The starting design is an 80-residue minibinder of three helices, and it lies with its first helix along the target, large ribosomal subunit protein bL17 from the Terrabacteria group.

The target sequence, which may be one domain of the protein: MLGAVTRKLNRDTGERKALFRDLVGALILNGRVETTVARAKETKKIADRLVDLALRGDLHARRQVRRLLTDDRVVRRLFAEVAPKFQKGRGGYTRIVRTRARRGDAAEMAIIELLA

The starting binder: QDKEDDSLEAYMDALSIILNAEDLVAELKEDGSISSKELREALLETRRKMVAYFKEQGMEEFIEEVNERFDALIEEVDNQ

This is the structural model for those sequences.
Amino acid sequence: MLGAVTRKLNRDTGERKALFRDLVGALILNGRVETTVARAKETKKIADRLVDLALRGDLHARRQVRRLLTDDRVVRRLFAEVAPKFQKGRGGYTRIVRTRARRGDAAEMAIIELLA
Amino acid sequence: QDKEDDSLEAYMDALSIILNAEDLVAELKEDGSISSKELREALLETRRKMVAYFKEQGMEEFIEEVNERFDALIEEVDNQ
């Protein structure tokens, strides 16, 4: 079954992108979102890049953001409310705070939140 | 640079594949239903393709992370 593992590696990439689009969207709209530690780490990388793009504010940055974030409310809040609270830097717009493990399955949970 | 900023979607595609790889390595560790040899070979080939893609597109800043993520996964497979 040489091809089966390779196919699994490449399957459902759209679903994963949708997961992170949703997590980042919630983070931007609500200022925080709870998820697993692993997902929070990846969400932070994406969110920090999005804030960097929003701080540029030019048309290329807006187009790139809109390709990823399909909800207009999220896009408007990122550019109008979230990004202006930061000064341009190389990351550091979010933080991750571990919470307790979920009951029953021992998954490590965390809250990721905007620092402004 | 505009090229770096235009690369966000490519990074998301690579991240999705890396997370699938993490899931498969975890599946191997739980019950061994996946061939470790086959998984190792797939990880090596996928890393090679991602590195080649990022070099071709001029997105070399992602190559270090790709190599680090796959090296850690391959090491986990080898320790089974």

On helix 1, binder Leu8 and Met12 cover a largely nonpolar patch around target Ile46, Leu50 and Leu68, while binder Leu19 meets target Phe20. Acidic side chains along this helix pair with target Arg16, Lys17 and Arg67. Helix 2 touches target Val5, and helix 3 reaches target Glu42, Lys45 and Arg49.

All structures and binding effects here are computed, and none has been measured. Each trial mutates the running best binder.

## Trial 1: position 8

What does Leu8Phe do at the nonpolar patch? Predicted affinity stays about the same, and the starting design remains the running best. Leucine contacts target Arg49, Leu50, Gln64 and Leu68, whereas the ring keeps only Leu68. The contacts do not explain why that loss costs so little.

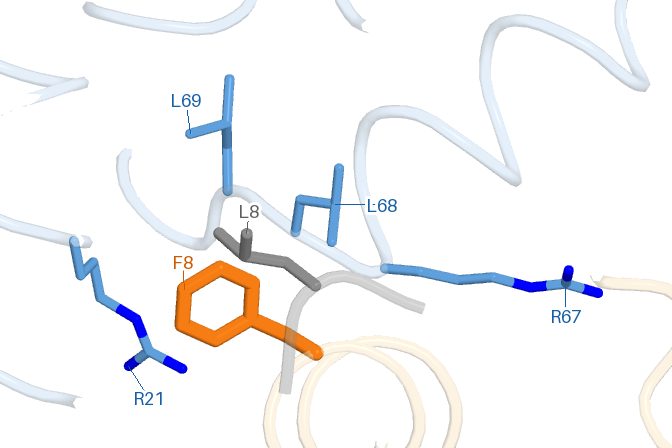
Leu8Phe near target Arg67 and Leu68, with the old binder laid onto the new pose, the old side chain gray, the new one orange and target residues blue. Throughout, dashed lines are the polar contacts of just the one model drawn; the text goes by what most predictions agree on, which may be fewer bonds.

## Trial 2: positions 16 and 62

How does the binder respond to Ser16Val with Phe62Tyr? The modelled interaction gets stronger, and both mutations carry forward. Serine's hydrogen bond to the backbone of target Thr13 goes, but valine keeps touching target Thr13 and Arg16 and adds Lys17 and Phe20. On helix 3, tyrosine rests against target Arg49 as phenylalanine did. Wider nonpolar packing may outweigh the lost bond, although neither mutation is tested alone.

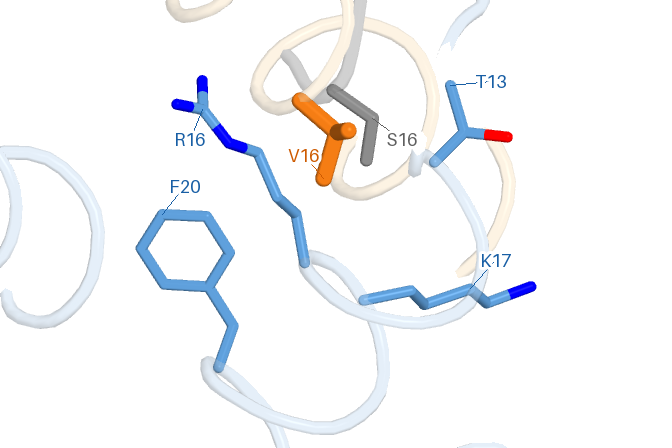
Ser16Val among target Thr13, Arg16, Lys17 and Phe20.

## Trial 3: positions 8, 15 and 36

What if Leu8Phe returns alongside Leu15Ile and Ser36Ala? This combination is superior by the score and becomes the running best. Now the ring keeps leucine's partners and also reaches target Ile46 and Leu53. Binder residue 15 shifts from target Lys45 and Ile46 to Glu42, while residue 36 on helix 2 has no lasting contact in either form. Binder Tyr11 and Glu65 gain polar links to target Arg49. The ring's fit seems to depend on its surroundings, but the credit cannot be divided.

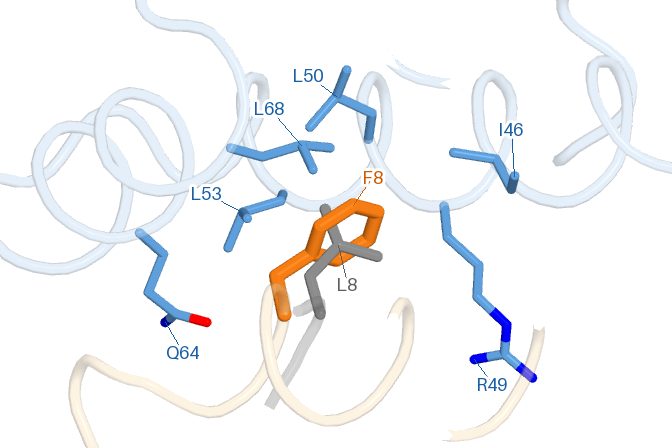
Leu8Phe with target Ile46, Arg49, Leu50, Leu53, Gln64 and Leu68.

## Trial 4: positions 24, 38 and 61

What follows from one mutation in each helix, Leu24Phe, Glu38Arg and Glu61Ile? They are expected to reduce affinity sharply and are dropped. Beforehand, binder Leu24 lies against target Lys8 and Leu9, binder Glu38 grazes target Gly3 and Val5, and binder Glu61 grazes target Arg49. The mutant cannot be placed reliably, so its contacts are unknown. Removing acids near so basic a target is one possible cost.

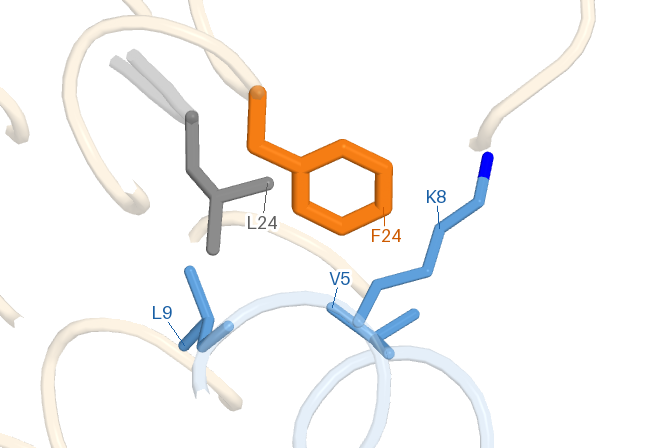
Leu24Phe beside target Val5, Lys8 and Leu9.

## Trial 5: position 62

How does a larger ring on helix 3, Tyr62Trp, fare? The modelled interaction gets much weaker, so tyrosine stays. Either ring touches target Arg49, and the losses appear elsewhere: binder Phe8 loses target Ile46 and its backbone hydrogen bond to target Gln64, and binder Glu9 stops packing against target Lys17. The bulky indole may disturb how helix 1 is seated.

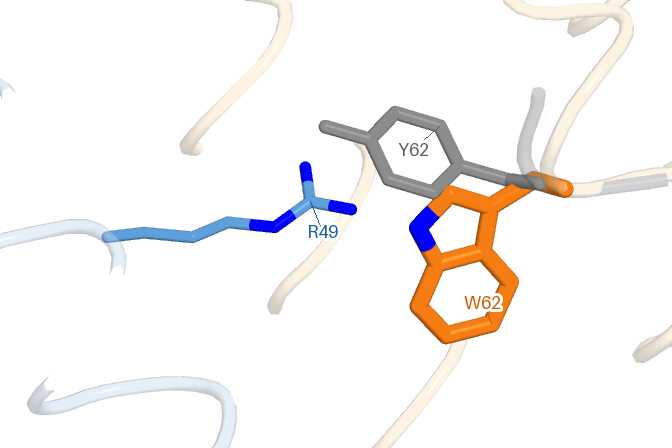
Tyr62Trp at target Arg49, with the old binder laid onto the new pose.

## Trial 6: position 6

What happens when Asp6Gly removes a side chain near the start of helix 1? It is expected to enhance affinity, and glycine is kept. Aspartate forms a salt bridge with target Arg67, which glycine hardly reaches, so the contacts do not account for the gain. Extra backbone freedom might help this end of the helix settle.

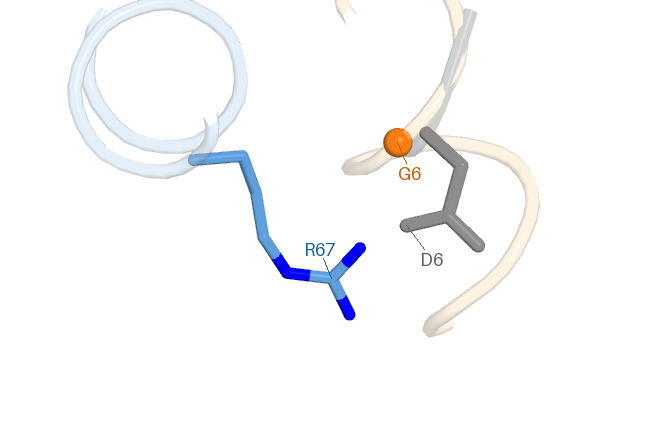
Asp6Gly next to target Arg67.

## Trial 7: positions 4, 16 and 17

Where do Glu4Ser, Val16Trp and Ile17Phe take the design? The result is far inferior by the score and is set aside. In the running best, loop residue Glu4 skims target His60 and Gln64, binder Val16 fits against target Thr13, Arg16 and Lys17, and binder Ile17 meets target Asn10. No dependable arrangement emerges for the mutant. Adjacent large rings could crowd this close approach, though that is an inference.

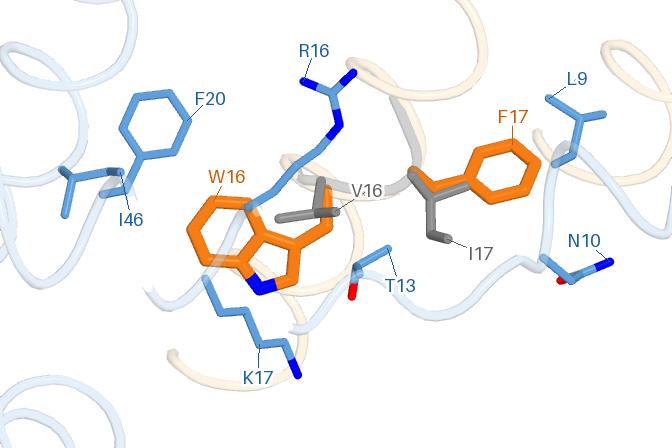
Val16Trp and Ile17Phe near target Asn10, Thr13, Arg16, Lys17 and Phe20.

## Trial 8: positions 11 and 23

What is the effect of Tyr11Asp with Asp23Glu? Predicted affinity falls steeply, and neither is retained. Binder Tyr11 both leans on target Arg49 and hydrogen-bonds to it, while aspartate finds no steady partner despite its complementary charge. Binder Phe8 also loses target Ile46. Since either acid at position 23 pairs with target Arg16, the missing tyrosine is the likelier cause.

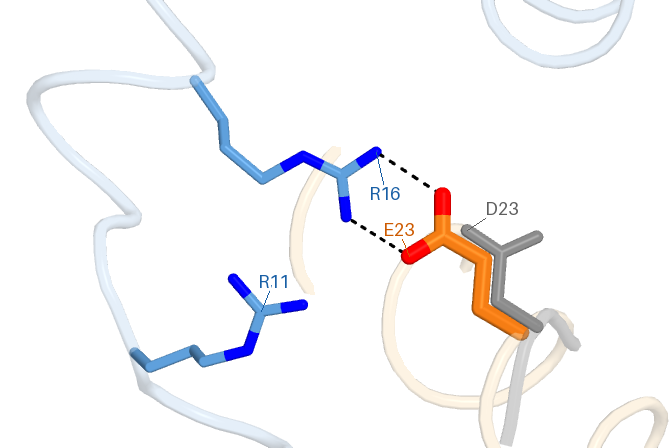
Asp23Glu near target Arg11 and Arg16, with the old binder laid onto the new pose.

## Trial 9: positions 4, 12 and 19

What do Glu4Lys, Met12Val and Leu19Tyr do together? They make the modelled interaction stronger, and all enter the running best. Binder residue 4 stays peripheral, and valine retains methionine's contacts with target Ile46 and Leu68. Tyrosine keeps leucine's packing against target Arg16, Phe20 and Glu42, extends to Ala38 and Arg39, and trades a backbone hydrogen bond to Arg16 for a hydrogen bond to Arg39. A ring with a polar tip plausibly suits this mixed surface. Nearby, binder Ile15 gains target Ile46, and binder Val16 regains target Phe20.

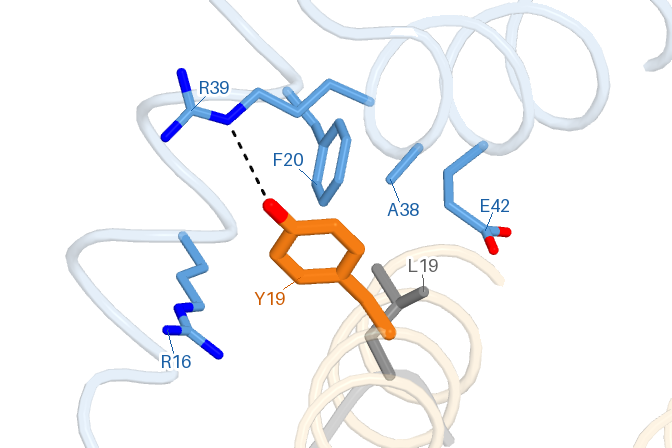
Leu19Tyr among target Arg16, Phe20, Ala38, Arg39 and Glu42.

## Trial 10: positions 9 and 69

How do the charge changes Glu9Lys and Arg69Tyr play out? The pair is expected to reduce affinity greatly and is discarded. Binder Glu9 forms salt bridges with target Lys17 and Arg67, whereas lysine puts a positive charge beside Lys17. On helix 3, tyrosine escapes arginine's repulsion from target Lys41 and Lys45 but forfeits its bridge to target Glu42. The charge reversal probably matters, though it is not isolated.

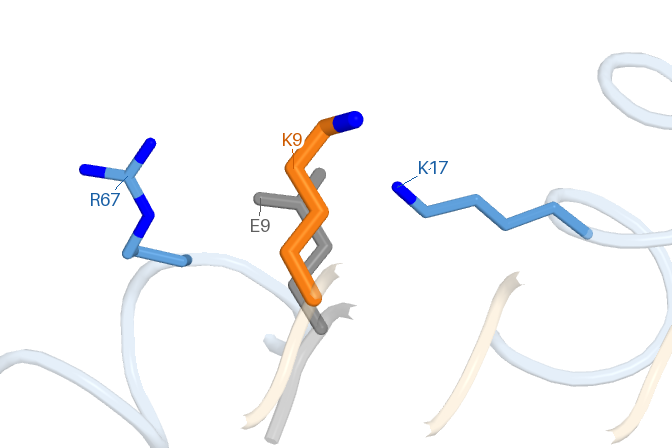
Glu9Lys with target Lys17 and Arg67.

## Trial 11: position 12

What does Val12Met, restoring the original residue, bring? By the score it is inferior, and valine remains. Methionine touches target Ile46 and Leu68 just as valine does, and even adds Phe20, while binder Glu9 loses its packing against target Arg67. This single mutation shows that the predictions prefer valine here, perhaps because a compact side chain lets its neighbours sit better.

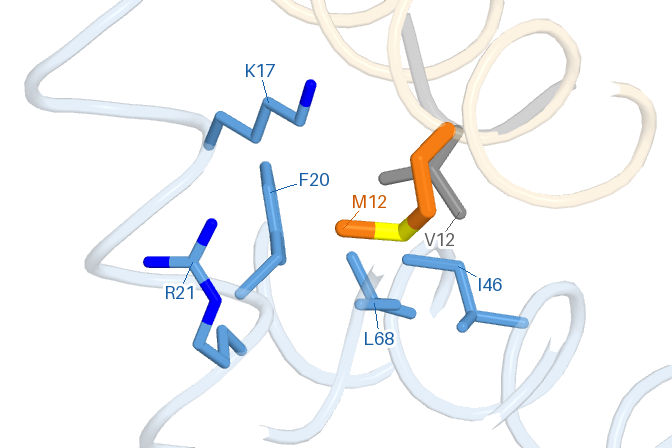
Val12Met near target Lys17, Phe20, Ile46 and Leu68.

## Trial 12: positions 5, 24 and 62

Which way do Asp5Asn, Leu24Tyr and Tyr62Val move things? The modelled interaction gets weaker, leaving the running best unchanged. Asparagine keeps the hydrogen bond to target His60 but, being neutral, loses the salt bridge to target Arg63. Binder residue 24 holds target Leu9 and exchanges Lys8 for Arg11. Valine scarcely reaches target Arg49, which also loses its hydrogen bond with binder Tyr11. A new bridge from binder Glu61 to that arginine apparently does not compensate.

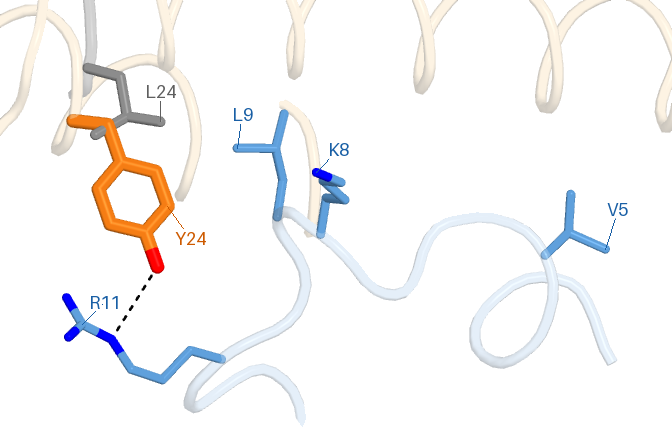
Leu24Tyr beside target Val5, Lys8, Leu9 and Arg11.

## Trial 13: positions 22, 24 and 69

What about Glu22Tyr, Leu24Lys and Arg69Lys? This variant is far inferior by the score and goes no further. Tyrosine gives up glutamate's salt bridge to target Lys41 and finds no lasting replacement. Lysine at binder position 69 loses the bridge to target Glu42 yet stays near the like charge of target Lys45. Binder residue 24 still meets target Lys8 and Leu9, so the lost charge pairs offer the readiest explanation.

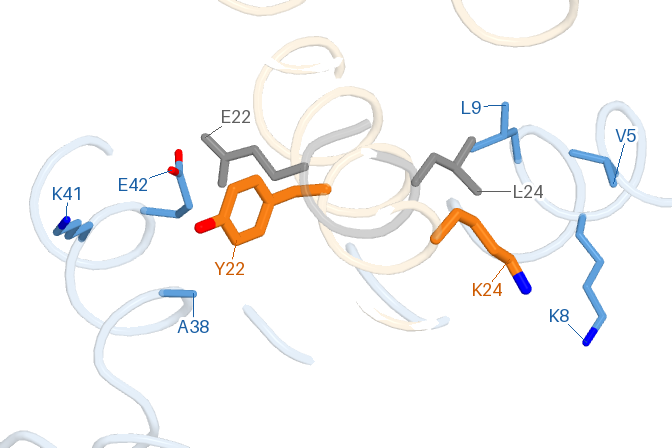
Leu24Lys and Glu22Tyr with target Lys8, Leu9, Lys41 and Glu42.

## Trial 14: positions 9, 17 and 62

What comes of trimming side chains with Glu9Asp, Ile17Thr and Tyr62Phe? A large reduction in affinity is expected, and none is adopted. The shorter acid holds target Arg67 but no longer spans to Lys17. Threonine leaves target Asn10 and only brushes Leu9, and phenylalanine loses steady contact with target Arg49. Binder Ser7 and Tyr11 also lose hydrogen bonds, so several losses may be adding up.

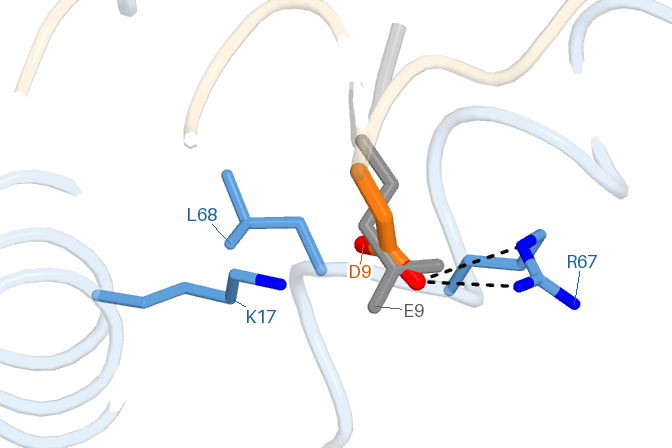
Glu9Asp near target Lys17, Arg67 and Leu68.

## Trial 15: positions 9, 13 and 46

How does the interface take Glu9Trp, Asp13Glu and Thr46Phe? The modelled interaction becomes much weaker, and the running best stands. Tryptophan lies against target Lys17, Arg21 and Leu68 but cannot form glutamate's salt bridges. Binder residue 13 still touches target Lys17 without pairing with its charge, and binder residue 46 on helix 2 remains marginal. Binder Asp23 loses its bridge to target Arg16 too. Added packing seems a poor substitute for these charge pairs.

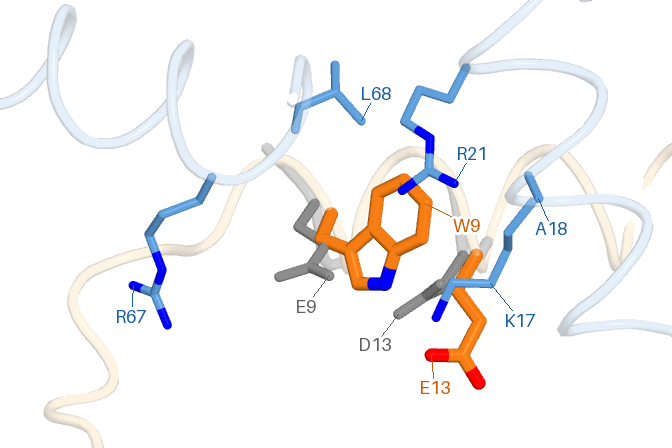
Glu9Trp and Asp13Glu near target Lys17, Arg21, Arg67 and Leu68.

## Trial 16: positions 13 and 19

What if Asp13Glu comes with Tyr19His? The design is inferior by the score, and both are left behind. Here glutamate preserves aspartate's salt bridge to target Lys17. Histidine keeps most of tyrosine's partners but loses both packing and hydrogen bonding to target Arg39, which suggests, without proving, that tyrosine's reach matters.

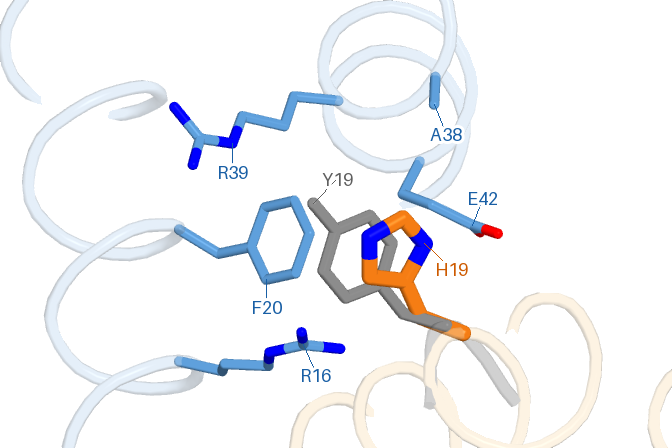
Tyr19His among target Arg16, Phe20, Ala38, Arg39 and Glu42.

## What the target wants

The best design overall comes from trial 9. It carries Glu4Lys, Asp6Gly, Leu8Phe, Met12Val, Leu15Ile, Ser16Val, Leu19Tyr, Ser36Ala and Phe62Tyr, is far superior to the start by the score, and has a confidently predicted interface.

Its sequence: QDKKDGSFEAYVDAIVIIYNAEDLVAELKEDGSISAKELREALLETRRKMVAYFKEQGMEEYIEEVNERFDALIEEVDNQ

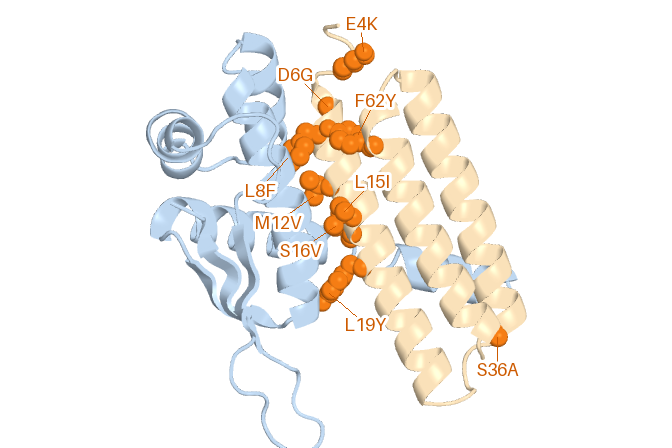
The whole final complex, with the target pale blue, the binder pale orange and side chains that differ from the start as orange spheres.

The predictions favor a binder whose first helix carries the interface. Phe8 and a compact Val12 cover the patch around target Ile46 and Leu68, with binder Ile15 alongside. A small nonpolar residue at binder position 16 meets target Phe20, and tyrosine at 19 reaches target Arg39. Binder Tyr11 and, from helix 3, Tyr62 both rest against target Arg49.

Around this core, the predictions favor acids that reach the target's basic residues: binder Asp5 for target Arg63, Glu9 for Lys17 and Arg67, Asp13 for Lys17, Glu22 for Lys41 and Asp23 for Arg16. Binder position 6 is an exception, where glycine beats aspartate.

Single mutations argue against tryptophan at binder position 62 and methionine at 12. With less certainty, because the mutations come in groups, the predictions also disfavor large rings at 16, 17 and 24, replacing Glu9 or Tyr11, and giving up the salt bridge from binder Arg69 to target Glu42.